Designing a nanobody against an N-alpha-acetyltransferase

The target is an N-alpha-acetyltransferase, or possibly one domain of it, from an unclassified member of Candidatus Methanoperedenaceae. The site spans beta strands and neighboring helices.

Target sequence: MEIEKEAFSEHNPYLYMQFYESNADTFLVASYRGNILGFVVGLQLSDLGKIFSISVRKGYRGMGIGGMLLESLIRIFHEMGLSGVCLEVRESNYRARRFYERHGFIQIGLRQNYYNDGENALLMGRIL

Starting nanobody (VHH): QVKLQESGGGLVQPGESLTLSCAVSVRISSFISAGWYRQAPGKQREMVASIFQPGIEIYLDSVKGRFTVSRDNTKNTVKLQMNSLKPEDTAIYYCNALHRRRGVIYDYWGQGTQVTVSS

Numbering runs sequentially along each chain, not by an antibody scheme. Initially, the binder's CDR2 and adjoining framework pair backbone to backbone with target Phe27, Val29 and Ser31, while CDR2 side chains gather around target Met68 and CDR3 meets target Arg75.

All structures and effects on binding here are computed, not measured. Each round changes the reference, meaning the best design so far.

1. What does G55R do in CDR2? Prediction: Computed binding goes down sharply. Binder Gly55 only grazes target Ser31 and Tyr32, and with arginine the nanobody has no reliable placement. The loop may need glycine's small size or backbone flexibility. The starting design remains the reference.

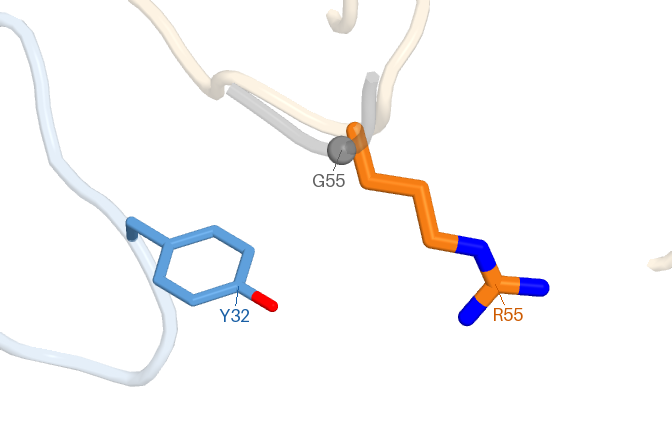
G55R beside target Tyr32, with the old side chain in gray, the new in orange and target residues in blue. These views use one predicted model apiece and draw its polar contacts as dashes; a bond that most other predictions lack is treated as absent in the text.

2. How does N96S+D107Y fare in CDR3? Prediction: The pair is expected to hurt greatly. In the reference, binder Asn96 hydrogen-bonds to target Arg75 and binder Asp107 forms a salt bridge with it. The variant's binding mode is uncertain, but shortening one partner and neutralizing the other plausibly loosens this hold.

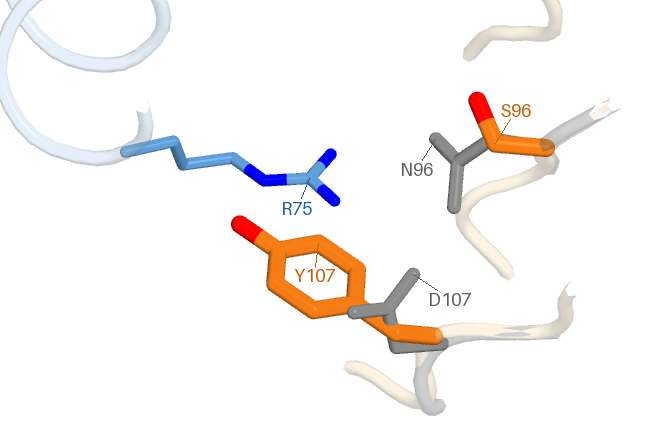
N96S+D107Y overlaid on the reference complex, with target Arg75.

3. What about Y59R+D107Y? Prediction: Modelled binding is weaker. Binder Tyr59 pairs its backbone with target Val29 and rests against Ser31. Its ring gives way to a positive side chain, while the charge facing target Arg75 again disappears. No dependable complex emerges, and neither change can be blamed alone.

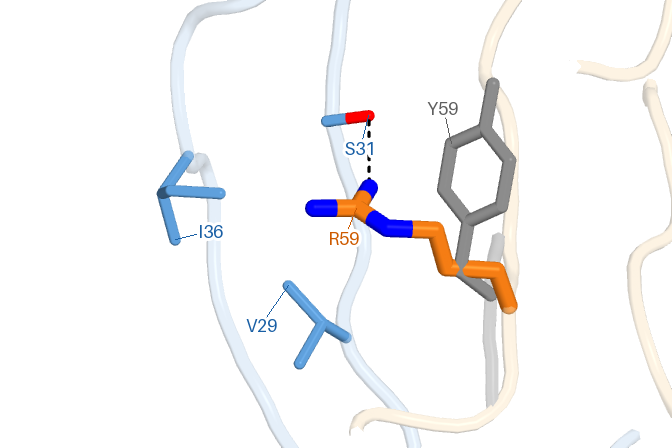
Y59R with target Val29, Ser31 and Ile36.

4. What follows from I58Y+D107H? Prediction: The changes are predicted to be strongly deleterious. Binder Ile58 nestles among target Leu28, Ala30, Met68 and Leu69, a hydrophobic patch where tyrosine may be too bulky. Histidine also lacks aspartate's negative charge for target Arg75. Both reasons are inferences, since the variant cannot be placed reliably.

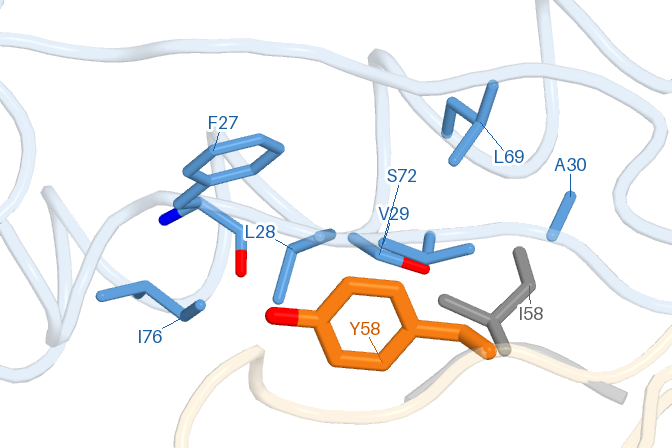
I58Y overlaid on the reference complex, with target residues including Leu28, Ala30 and Leu69.

5. How does the complex respond to F52L+I56R? Prediction: The pair is predicted to destabilize it severely. Binder Phe52 and Ile56 both lie against target Met68, and Ile56 also reaches target Tyr32 and Ile65. The new contacts are uncertain, but losing a ring and adding a charge probably suit this largely nonpolar surface poorly.

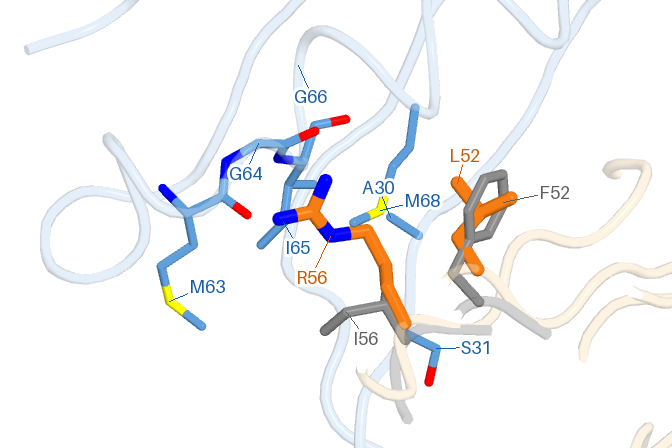
F52L+I56R overlaid on the reference complex, with target residues including Ile65 and Met68.

6. What does F52Y+Y59L do? Prediction: Computed binding goes up. Binder Tyr52 keeps a ring against target Met68 and adds a hydrogen bond to Ser72. Binder Leu59 keeps the backbone bond to target Val29 and now leans on that residue instead of Ser31. Elsewhere, binder Tyr37 gains a hydrogen bond to target Arg75 and binder Lys64 meets target Val29, while binder Ile56 and Leu98 ease away from target Tyr32 and Arg75, respectively. The hydroxyl, the new packing or both could be responsible. This variant becomes the reference.

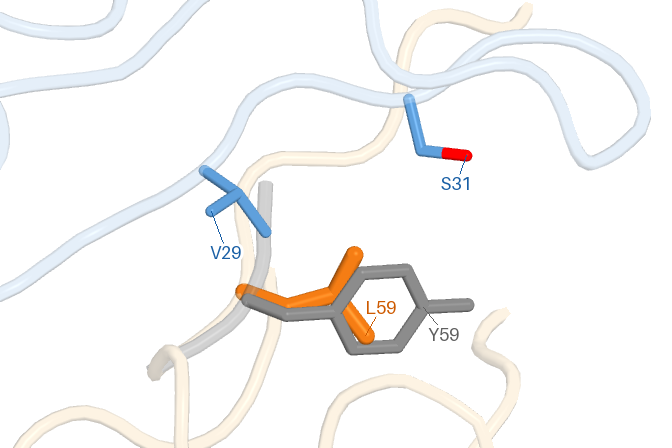
Y59L with target Val29 and Ser31.

7. What is the effect of L59I? Prediction: This change is expected to hurt. Like leucine, binder Ile59 makes both a backbone bond and a packing contact with target Val29, so the contacts do not explain the loss. Branching nearer the backbone may fit less comfortably. Leu59 stays.

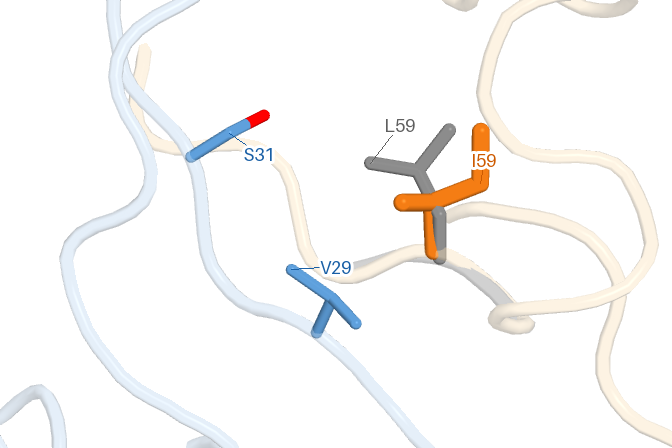
L59I with target Val29 and Ser31.

8. How does Y52L+E57D compare? Prediction: Modelled binding is much weaker, with no trustworthy arrangement of the partners. Leucine has neither the ring that binder Tyr52 lays on target Met68 nor its hydroxyl for Ser72. Binder Glu57 touches target Ser31 and bonds to it through the backbone, a pairing that aspartate, less suited to strands, might disturb.

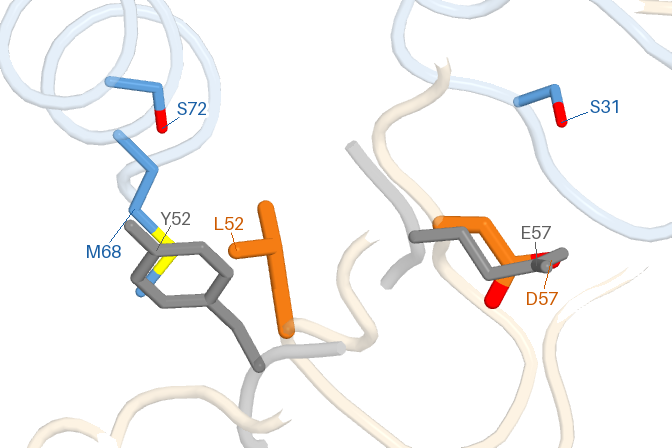
Y52L+E57D with target Ser31, Met68 and Ser72.

9. What happens with P54E? Prediction: The change is predicted to be beneficial. Binder Pro54 only brushes target Tyr32, and Glu54 makes similarly faint contact with Tyr32 and Met68. The contacts offer no clear explanation, although removing proline's constraint may let the loop settle. Glu54 joins the reference.

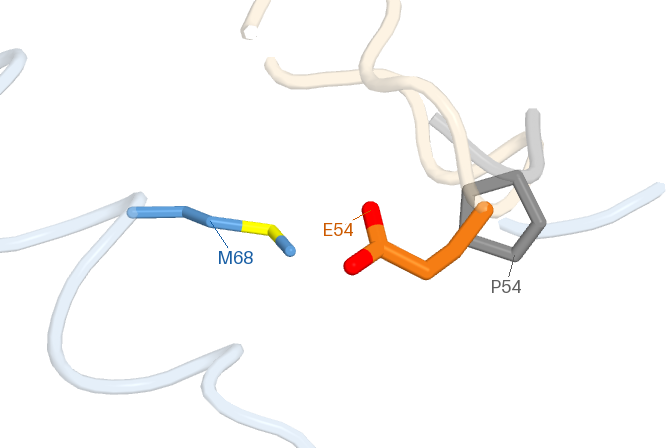
P54E with target Met68.

10. Where does I58M+L59F lead? Prediction: Computed binding goes down steeply. Binder Met58 retains target Ala30, Met68 and Leu69 but loses Leu28. Binder Phe59 keeps its backbone bond to target Val29 without the packing. Hydrogen bonds absent from the current reference form from binder Tyr52 to target Ser72 and binder Glu57 to target Ser31, yet apparently cannot offset the poorer hydrophobic fit.

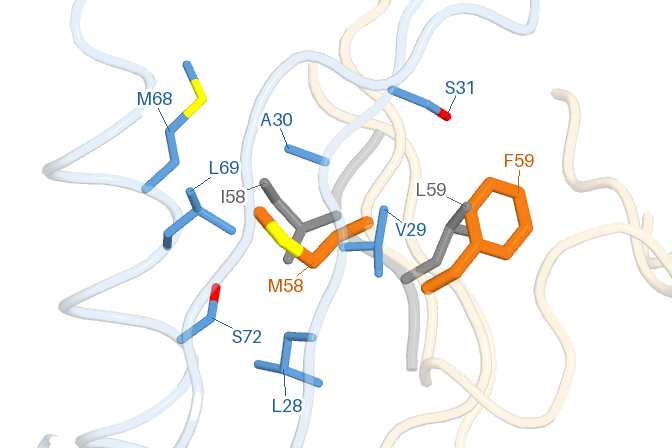
I58M+L59F with target residues including Leu28, Val29, Ala30 and Met68.

11. And I58V+L59V? Prediction: A large drop in computed binding follows. Binder Val58 no longer reaches target Met68, and binder Val59 holds target Val29 by the backbone alone, suggesting that valine is too short at one or both positions. The loss comes despite a hydrogen bond from binder Tyr52 to target Ser72 and new contacts from binder Leu60 and Lys64 to target Leu28 and Ile36, respectively.

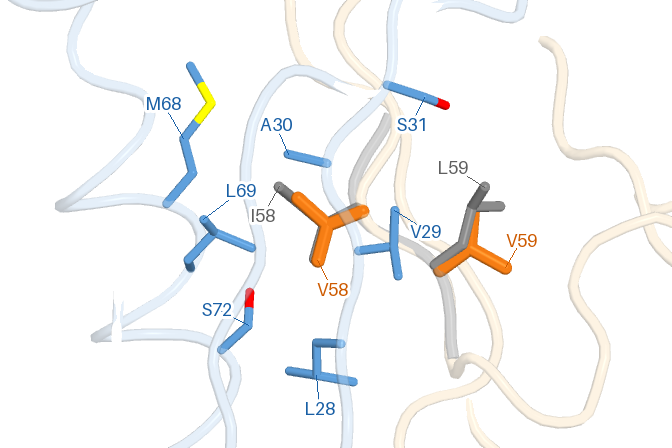
I58V+L59V with target residues including Leu28, Val29, Met68 and Leu69.

12. What comes of Y52R+E57D? Prediction: The pair is expected to hurt badly. In the reference, binder Tyr52 covers target Met68 and binder Glu57 pairs with the backbone of target Ser31. The variant finds no convincing position. Losing the ring is again a plausible cause, but round 8 also contains E57D, so the effects cannot be separated.

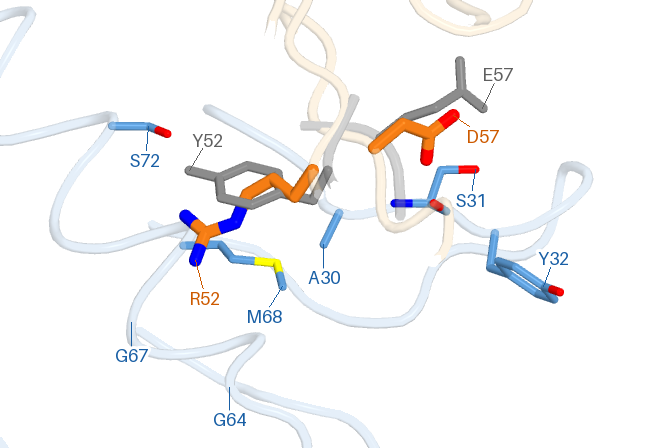
Y52R+E57D overlaid on the reference complex, with target residues including Ser31, Met68 and Ser72.

13. How does G55S+L59I fare? Prediction: Modelled binding is far weaker. Binder Ser55 presses against target Tyr32, which glycine only skims, while binder Ile59 preserves the contacts with target Val29. The extra hydrogen bonds of round 10 reappear, but binder Glu46 approaches the like-charged target Asp25. The loss exceeds that of L59I alone, albeit on an earlier reference, hinting that replacing glycine carries its own cost.

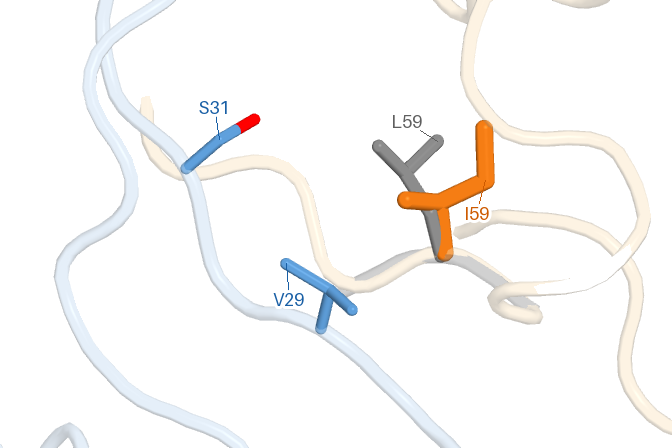
L59I with target Val29 and Ser31.

14. What does L98F+I105W do in CDR3? Prediction: The pair is predicted to stabilize the complex. Binder Leu98 scarcely reaches target Arg75, and binder Ile105 has no lasting contact. Now Phe98 lies against target Glu71 and Arg75, and Trp105 against target Ile74 and Arg75. The broad rings probably cover the helix better, and aromatic faces suit arginine, though neither change is tested alone. Binder Tyr52 gains a hydrogen bond to target Glu71, binder Glu54 and Ile56 settle on target Met68 and Tyr32, respectively, and binder Tyr37 loses its bond to Arg75. Both changes enter the reference.

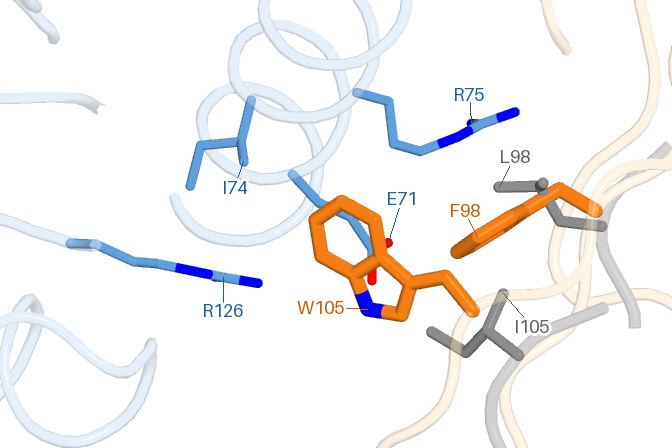
L98F+I105W with target Glu71, Ile74, Arg75 and Arg126, the previous binder overlaid on the new complex.

15. What is the effect of I56T+D107E? Prediction: Computed binding goes down greatly, and the variant's placement is unresolved. Threonine offers less hydrophobic surface than binder Ile56 gives target Tyr32, Ile65 and Met68. Glutamate keeps the charge of binder Asp107, but its length may misalign the salt bridge to target Arg75. Either could matter, and neither is kept.

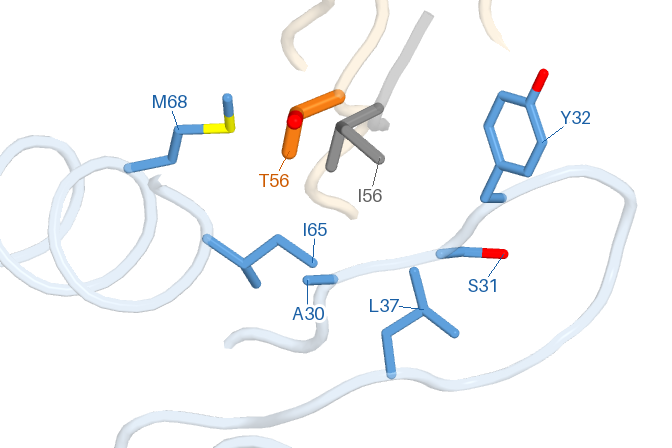
I56T overlaid on the reference complex, with target residues including Tyr32, Ile65 and Met68.

The best design comes from round 14 and carries F52Y+P54E+Y59L+L98F+I105W. Its interface is modelled with confidence, and its predicted binding is much stronger than the starting design's.

Final sequence: QVKLQESGGGLVQPGESLTLSCAVSVRISSFISAGWYRQAPGKQREMVASIYQEGIEILLDSVKGRFTVSRDNTKNTVKLQMNSLKPEDTAIYYCNAFHRRRGVWYDYWGQGTQVTVSS

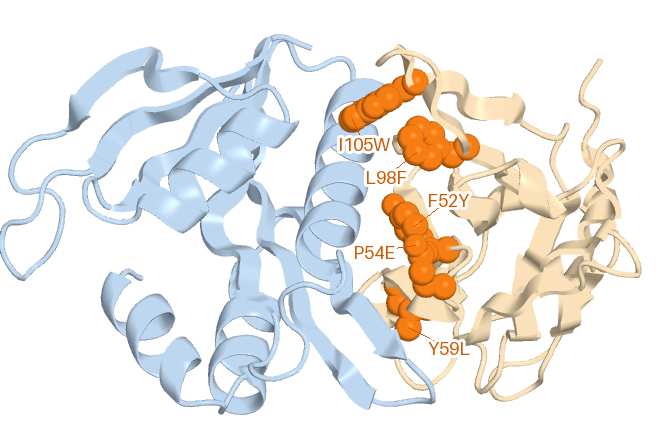
The final complex, with the target in pale blue, the binder in pale orange and side chains that differ from the start as orange spheres.

The predictions favor a binder whose residues 57, 59 and 61 pair with the backbone of target Ser31, Val29 and Phe27. Around that strand they favor closely fitted hydrophobic side chains: binder Leu59 against target Val29, and binder Ile56, Ile58 and an aromatic residue at 52 around target Met68. In the same loop, glutamate is preferred to proline at 54, and glycine to the replacements tried at 55.

Around target Arg75, the favored design combines binder Asn96 and Asp107 with aromatic rings at 98 and 105. Further modelled salt bridges join binder Arg45, Lys64 and Arg100 to target Glu79, Glu21 and Glu71, respectively, although no round changes these positions.

The predictions argue most directly against arginine at binder position 55 and isoleucine at 59. Paired changes also caution against removing the ring at 52, shortening Glu57, or replacing Ile56, Ile58 or Asp107. Extra hydrogen bonds are not expected to make up for lost hydrophobic packing here.